Reshaping a helical minibinder against TdcF

A helical threonine, offering both a hydroxyl and a methyl group, marked this site on the bacterial reactive intermediate deaminase TdcF. Around it lay small and branched hydrophobic residues, exposed backbone and a few charges. All structures and binding outcomes here were computed rather than measured, and may be mistaken.

Target sequence: MKREVVRVEPISTWLERWKAPASVVTCAGNMVFVSGLPPFDPATGEIAAGASIERQSELVMEQLKLCLVTAGASLDSVMKCNVFCTSAKHFATFNAVYARYFPKDPPTRIFVCIPEWTGPFDVEIDCIAMV

Starting binder, 94 residues: SRRRARAKMKRKLAQLMQKMFALLREMLAEAKKNGGSSEDEQYLKQMTQELEAMWDEVFENDDDSDAYSYDDLLELYEFLERQFDELKEFAASQ

In silico complex, binder last:
């Protein structure tokens, strides 16, 4: 079973411009892996530095959804999410947004706060899903 | 499997539509910048709206709906592939 790279536009182009050495989506068999991505502003393709936590959360969740549907999966087929943020104070705000995308029977999840971070953004999410 | 084949067809369809959206955005931006005809701009806006409606119909269902079979997706893919070819020809004529 071969690993396939799935491009998801416009995100793949934006990630390449950011020069991150990562694919947006990879698939093997019925498994789908979605990369953790910075919250890109869809109007500019730039990282939404300085956006509210609510807006950054919306952007990463919309990007996750786009990646999943492009891979032939869906939010309903997500098995696990990994969530990273810059402060525990963002937990309630992120969860309010996140719950809109997983309103019933949510996938397994870890939520981790990292005190130091390389990008100019506050929230990141990746996931593993199945088709 | 049939499930994986359907998923791969959905992937191809989504990627084709993403390429079409990208071209439409470029053409609309160019039309605004160079004072293109309002007729061309209206055509491009209409195509964008139609493509957005198709995207919403096929991909905005959050449950594991089987409303579109593999054959339905393939038929739509082939239709949109022809539309993309026509759009590229229109772009070349600009």
């Amino acid at each position: 079973m071969k690993r396939e790279v799935v491009r998801v536009e416009p995100i793949s182009t934006w990630l390449e411009r950011w020069k991150a050495p990562a694919s947006v989506v990879t698939c093997a068999g019925n498994m789908v892996f979605v990369s953790g991505l910075p919250p890109f502003d869809p109007a500019t393709g730039e990282i939404a530095a300085g956006a509210s936590i609510e807006r950054q959360s919306e952007l990463v969740m919309e990007q996750l959804k786009l990646c999943l549907v492009t891979a032939g999966a869906s939010l309903d087929s997500v098995m696990k999410c990994n969530v990273f943020c810059t402060s525990a104070k963002h937990f309630a705000t992120f969860n309010a947004v996140y719950a809109r995308y997983f309103p019933k029977d949510p996938p397994t999840r870890i939520f981790v706060c990292i005190p130091e971070w390389t990008g100019p953004f506050d929230v990141e999410i990746d996931c593993i899903a199945m088709v | 499997s049939r499930r994986r084949a359907r998923a791969k067809m959905k992937r191809k369809l989504a990627q084709l539509m993403q390429k079409m959206f990208a071209l439409l955005r470029e053409m609309l931006a160019e039309a605004k910048k160079n004072g293109g005809s309002s007729e061309d701009e209206q055509y491009l806006k209409q195509m964008t709206q139609e493509l957005e409606a198709m995207w919403d119909e096929v991909f905005e269902n959050d449950d594991d709906s089987d409303a579109y079979s593999y054959d339905d997706l393939l038929e739509l893919y082939e239709f949109l592939e022809r539309q993309f070819d026509e759009l590229k020809e229109f772009a070349a004529s600009q």

In the starting model, the binder's first helix met that threonine, target T70, with A14 and Q18, and reached the target's terminal V131 with R3 and A7. Its second helix set W55, F59 and E60 against target K65, L66 and V69. Each trial was compared with the parent sequence, meaning the best design up to that point, and all replacements were in the binder.

1. The predicted verdict on W55E+D62G+D64N was greatly reduced binding. Binder W55 had rested on target L66 and V69, while the two loop aspartates had no steady contact. The variant could not be placed reliably. Putting a carboxylate where an indole had covered hydrophobic surface was the likeliest cause, though the loop replacements may have contributed.

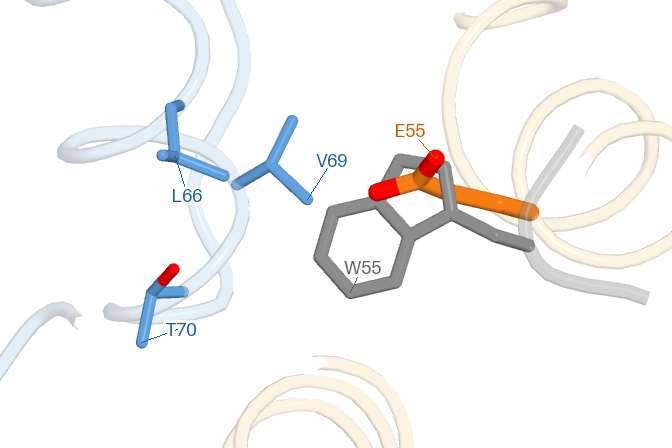
W55E beside target L66, V69 and T70, with the old side chain gray, the new one orange and target residues blue. Only one of the repeated predictions is pictured each time, with dashes for its possible hydrogen bonds; only those that persist from model to model count as bonds in the text.

2. A14G strongly destabilized the modelled complex. The alanine's methyl group, on the first helix, had touched target T70, and without it no convincing binding mode emerged. Glycine probably cost both that small contact and some helical stability.

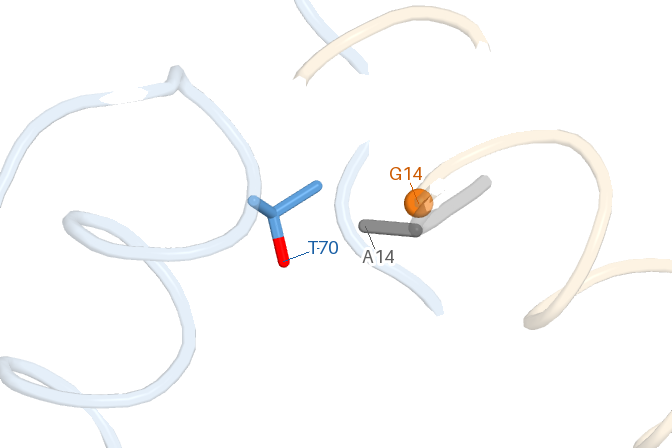
A14G beside target T70.

3. The A7I variant was predicted to be an improved binder and became the parent sequence. Alanine had contacted target G72 and V131; isoleucine kept only V131. Binder R11 left target V6 to lie against C27 and A71 and hydrogen-bond to the A71 backbone, while binder R3 and R4 lost their packing on target V131 and G29, respectively. The benefit may have come through this resettling of the first helix as much as from the larger hydrophobic side chain itself.

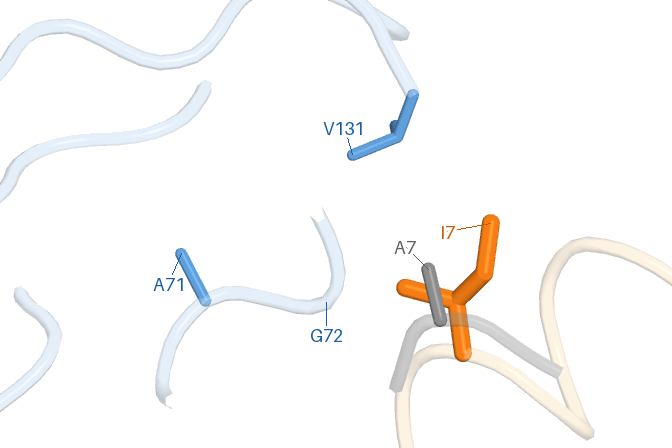
A7I with target A71, G72 and V131.

4. The computed affinity of Q18S+E60D came out far behind that of the parent sequence. Binder Q18 had lain against target V8 and E9, hydrogen-bonding to the E9 backbone and to T70, and binder E60 had formed a salt bridge with target K65. The variant had no dependable pose. Both shorter side chains may have fallen short of their partners, but their effects could not be separated.

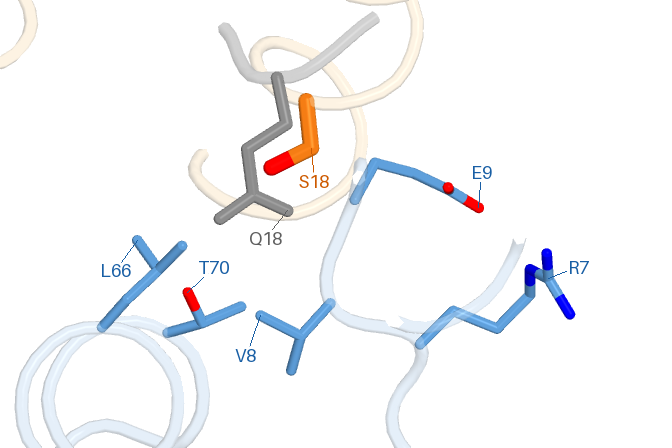
Q18S with target R7, V8, E9, L66 and T70.

5. With Q15F+E60M introduced, predicted affinity held about steady. Binder position 15 exchanged a hydrogen bond to the target R7 backbone for packing against R7 and E9. Methionine gave up the salt bridge but lay along target K65 and V69. New nonpolar contact plausibly offset the lost polar bonds, and neither replacement was kept.

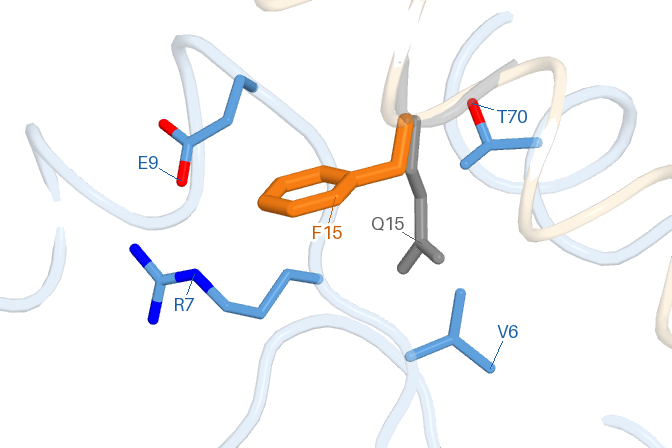
Q15F with target V6, R7, E9 and T70.

6. For R3K+R11Q+A14N, the computed verdict was much weaker binding. Binder R3 had bonded to the backbone of target V131, R11 had paired with target E4 and contacted C27 and A71, and A14 had touched target T70. No credible arrangement replaced these. Asparagine may have crowded the close approach to T70, although any of the three could have been responsible.

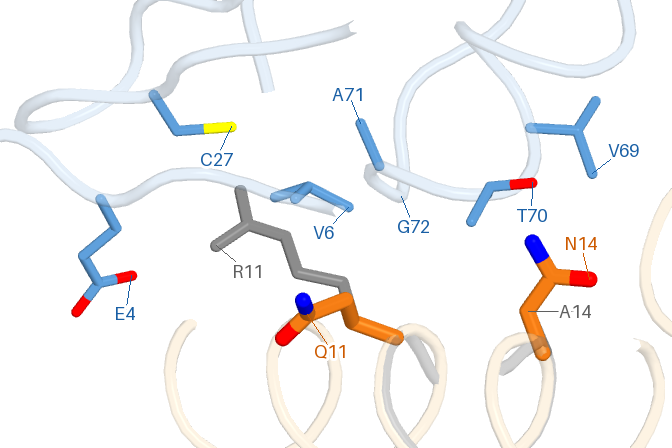
R11Q and A14N laid onto the parent sequence's pose, near target E4, C27, T70 and A71.

7. D71E left the predicted stability of the complex essentially unchanged and was not retained. It lengthened an acidic side chain on the third helix, where neither version steadily touched the target.

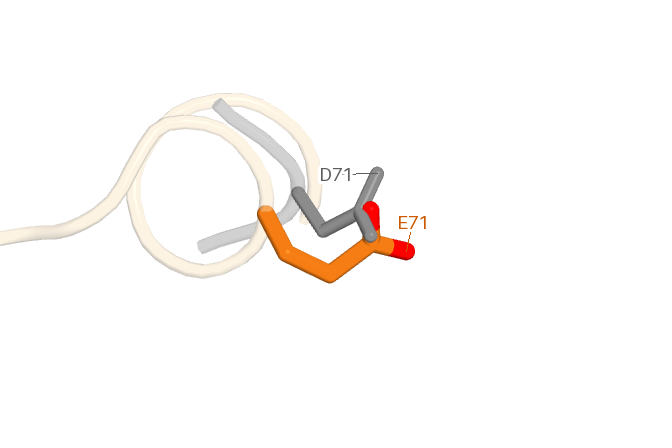
D71E, with no target residue close enough to draw.

8. The S93A variant was modelled as an equivalent binder, so the parent sequence stood. The lost hydroxyl, near the end of the third helix, had no lasting partner on the target, and alanine found none either.

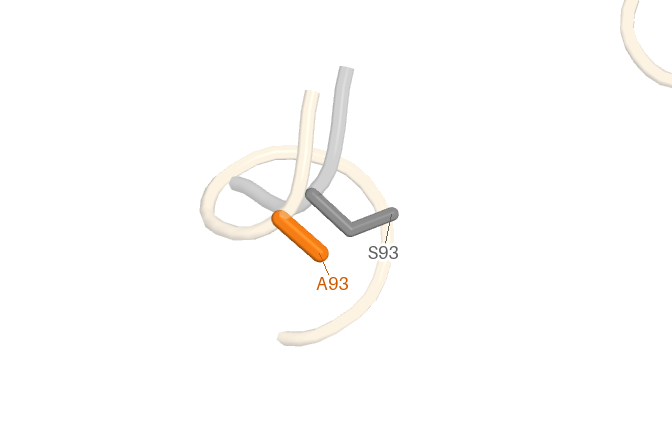
S93A, with no target residue within drawing range.

9. In predicted affinity, R11W+Q18Y trailed the parent sequence by a wide margin. Binder R11 had engaged target E4, C27 and A71, and binder Q18 had engaged V8, E9 and T70. With rings replacing both flexible polar chains, the binder's position became uncertain. Excess bulk was a reasonable explanation, at either position or both.

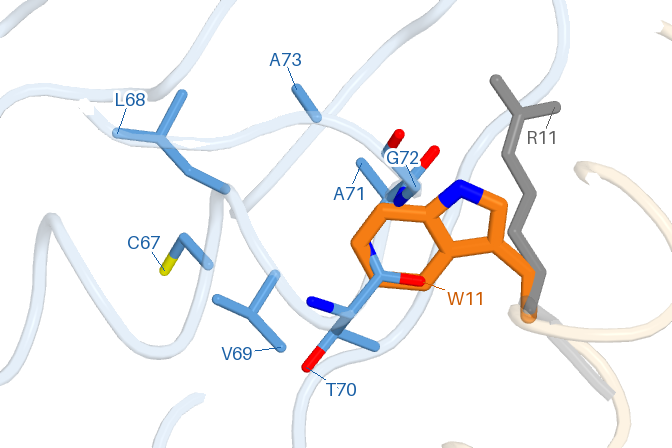
R11W laid onto the parent sequence's pose, beside target C67 through A73.

10. With R3F+K8N+R11V in place, expected affinity barely moved, and the set was not adopted. Both salt bridges to target E4 disappeared, as did the backbone hydrogen bonds from binder R3 and R11. Instead, F3 packed against target V131 and V11 against target A71. Binder R4 gained a bond to the target G29 backbone, and I7 lost touch with target V131. The salt bridges thus seemed dispensable, at least alongside these other changes.

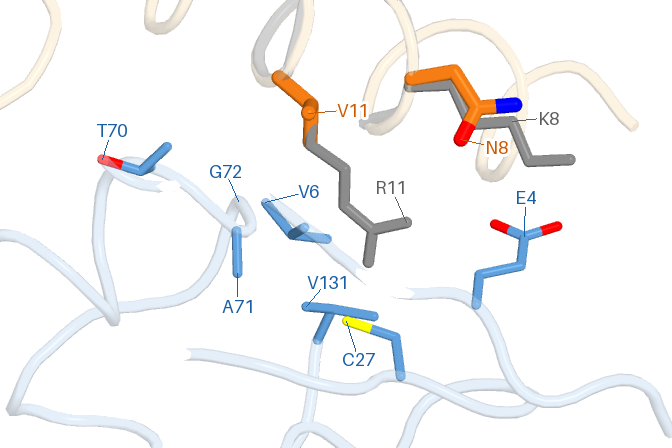
R11V and K8N near target E4, V6, C27, A71 and V131.

11. The verdict on Q18N+A22V was improved predicted binding, and both entered the parent sequence. Asparagine kept the hydrogen bond to target T70 and the packing on E9, but gave up V8 and the E9 backbone bond. One helical turn along, valine reached target E9 and P10, where alanine had made no steady contact, and binder Q15 gained contact with target V6. Broader packing probably helped, though neither replacement was tested alone.

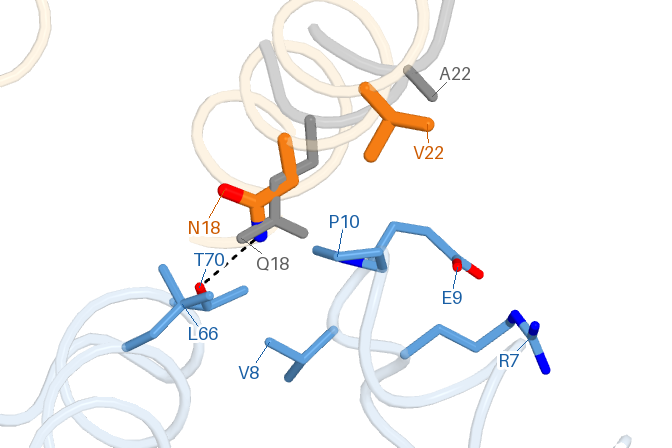
Q18N and A22V near target V8, E9, P10 and T70.

12. R4Y+N18F+R25F was predicted to destabilize the complex severely. The two arginines had only grazed the target, R4 at G29 and R25 at P10 and P42. The binder now sat differently: F18 lay among target W14, P42, E62, Q63 and L66, F25 met target E58 and E62, and Y4 had no steady partner. Phenylalanine could not supply the hydrogen bond to target T70, which may have encouraged the move. The new aromatic contacts evidently did not make up for the original interface.

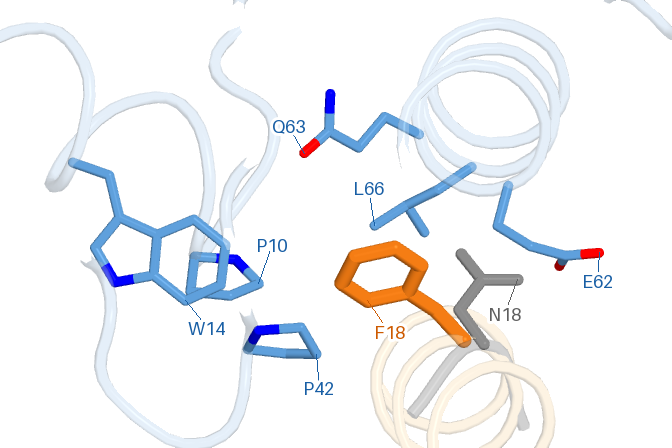
N18F, with the earlier binder laid onto the variant's pose, near target W14, P42, E62, Q63 and L66.

13. The R3Y+R4M+F59I variant was computed to be a better binder and was carried forward. Tyrosine traded a backbone hydrogen bond to target V131 for packing on that valine, and methionine joined it there, where binder R4 had merely brushed target G29. On the second helix, I59 preserved the contact with target V69. Hydrophobic cover for V131 was an appealing explanation, but the gain belonged to the three together.

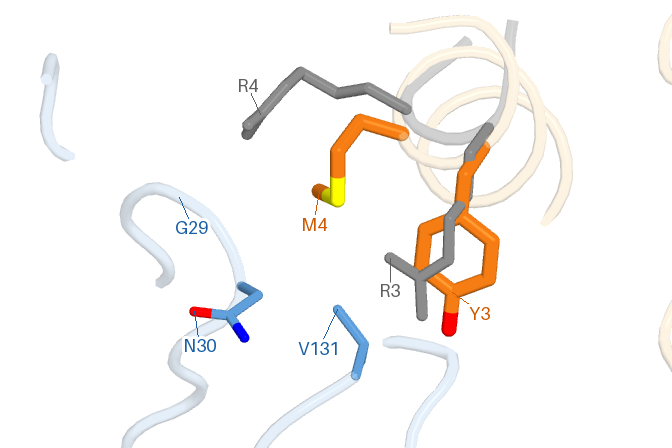
R4M and R3Y with target G29, N30 and V131.

14. The modelled affinity of K19R+D72Q+R82K came out about even with the parent sequence, which was retained. Binder K19 had rested against target E9, whereas arginine only skimmed it. The other two positions, on the third helix, made no steady contact before or after.

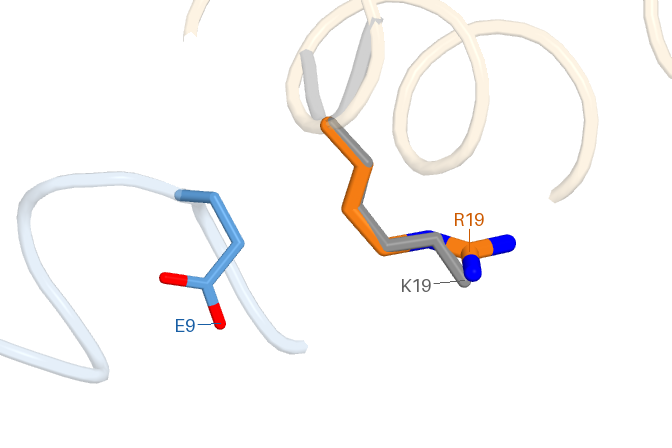
K19R beside target E9.

15. With E89A introduced, computed affinity stayed level, and the replacement was dropped. It removed a third-helix charge at a position where neither residue engaged the target.

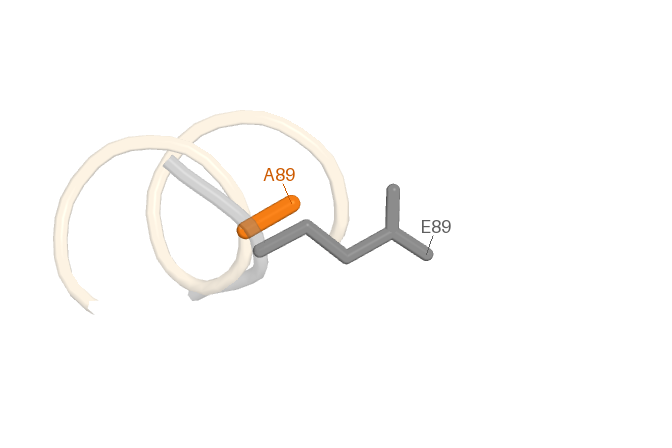
E89A, with no target residue near enough to show.

16. The predicted verdict on A29Q was essentially unchanged binding. Far along the first helix, glutamine just reached target A43, where alanine had no steady contact. So glancing a touch apparently added little, and it was not kept.

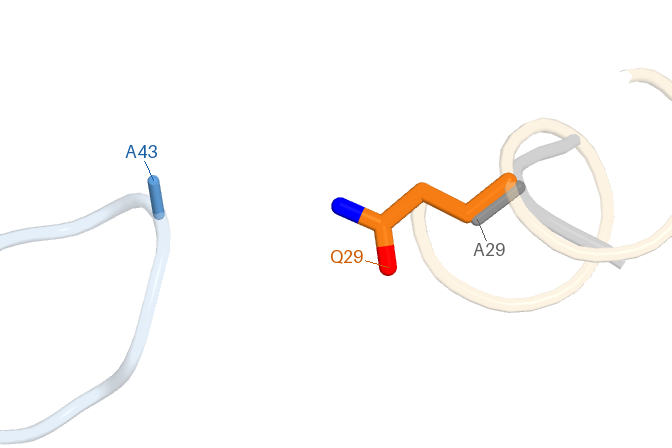
A29Q beside target A43.

17. R11Y greatly destabilized the predicted complex. Arginine had provided a salt bridge to target E4, packing on C27 and A71, and a bond to the A71 backbone; the tyrosine variant found no well-defined placement. Since valine had been tolerated here in trial 10, albeit with other replacements, a poorly fitting ring seemed a better explanation than lost charge alone.

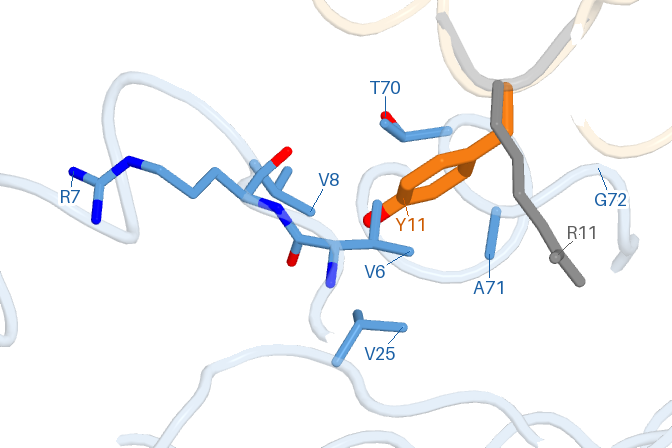
R11Y laid onto the parent sequence's pose, near target V6, V8, V25, T70 and A71.

18. The Q42A+E52R variant was predicted to be an equivalent binder and was not taken forward. Neither second-helix position held a target contact in either form, which probably explained why even a charge reversal mattered so little.

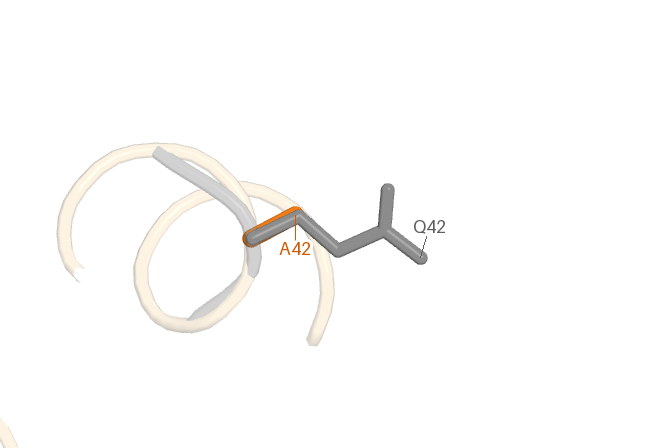
Q42A, with no target residue close enough to appear.

19. The expected affinity of Q15G+V22I+E60K fell far behind that of the parent sequence. Glycine lost the contact with target V6 and the bond to the R7 backbone, isoleucine kept target E9 but lost P10, and lysine put a positive charge beside target K65 in place of a salt bridge. Binder N18 also lost its bond to target T70, and K19 its packing on target E9. Repulsion and a loosened first helix may both have contributed.

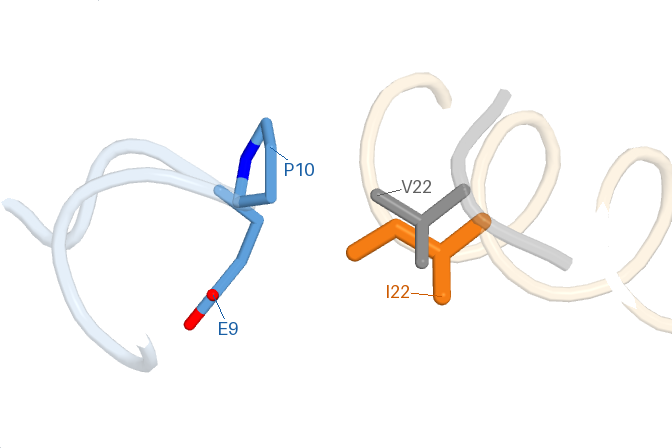
V22I with target E9 and P10.

The best design came from trial 13 and carried R3Y+R4M+A7I+Q18N+A22V+F59I. It was predicted to bind far better than the starting design, with a confidently modelled interface.

Final sequence: SRYMARIKMKRKLAQLMNKMFVLLREMLAEAKKNGGSSEDEQYLKQMTQELEAMWDEVIENDDDSDAYSYDDLLELYEFLERQFDELKEFAASQ

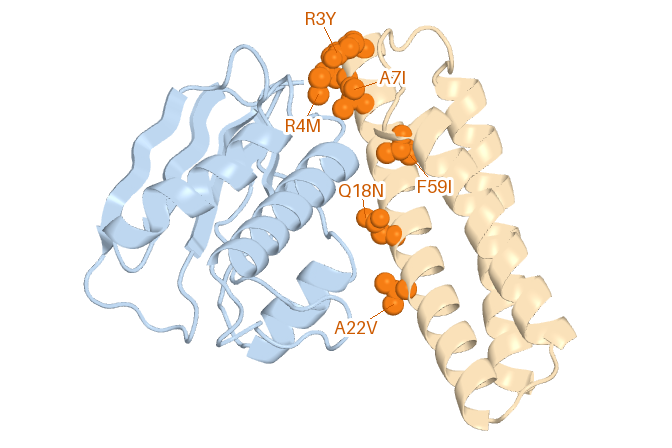
The whole final complex, with the target pale blue, the binder pale orange and side chains that differ from the start as orange spheres.

Taken together, the predictions favored a first helix fitted closely around target T70, with alanine at binder position 14 and an amide at 18 to hydrogen-bond to the threonine. Hydrophobic side chains suited both ends of this stretch: binder Y3 and M4 on target V131, and V22 on target E9 and P10. Isoleucine at binder position 7 was the only gain isolated by a single replacement, although it was not among the final steady contacts. Binder Q15 bonded to the target R7 backbone, K8 and R11 paired with target E4, and R11 also held target C27 and A71, but these polar bonds could be lost in variants that gained other contacts. On the second helix, the favored arrangement was hydrophobic W55 and I59 over target L66 and V69, with glutamate at 60 facing target K65; methionine there was tolerated in one combination.

The clearest things to avoid in the binder, according to the predictions, were glycine at 14 and tyrosine at 11. Evidence from combined replacements also argued against tryptophan at 11, asparagine at 14, glycine at 15, serine or an aromatic ring at 18, an acid at 55 and a positive charge at 60. Replacements confined to positions away from the interface made little difference to predicted binding.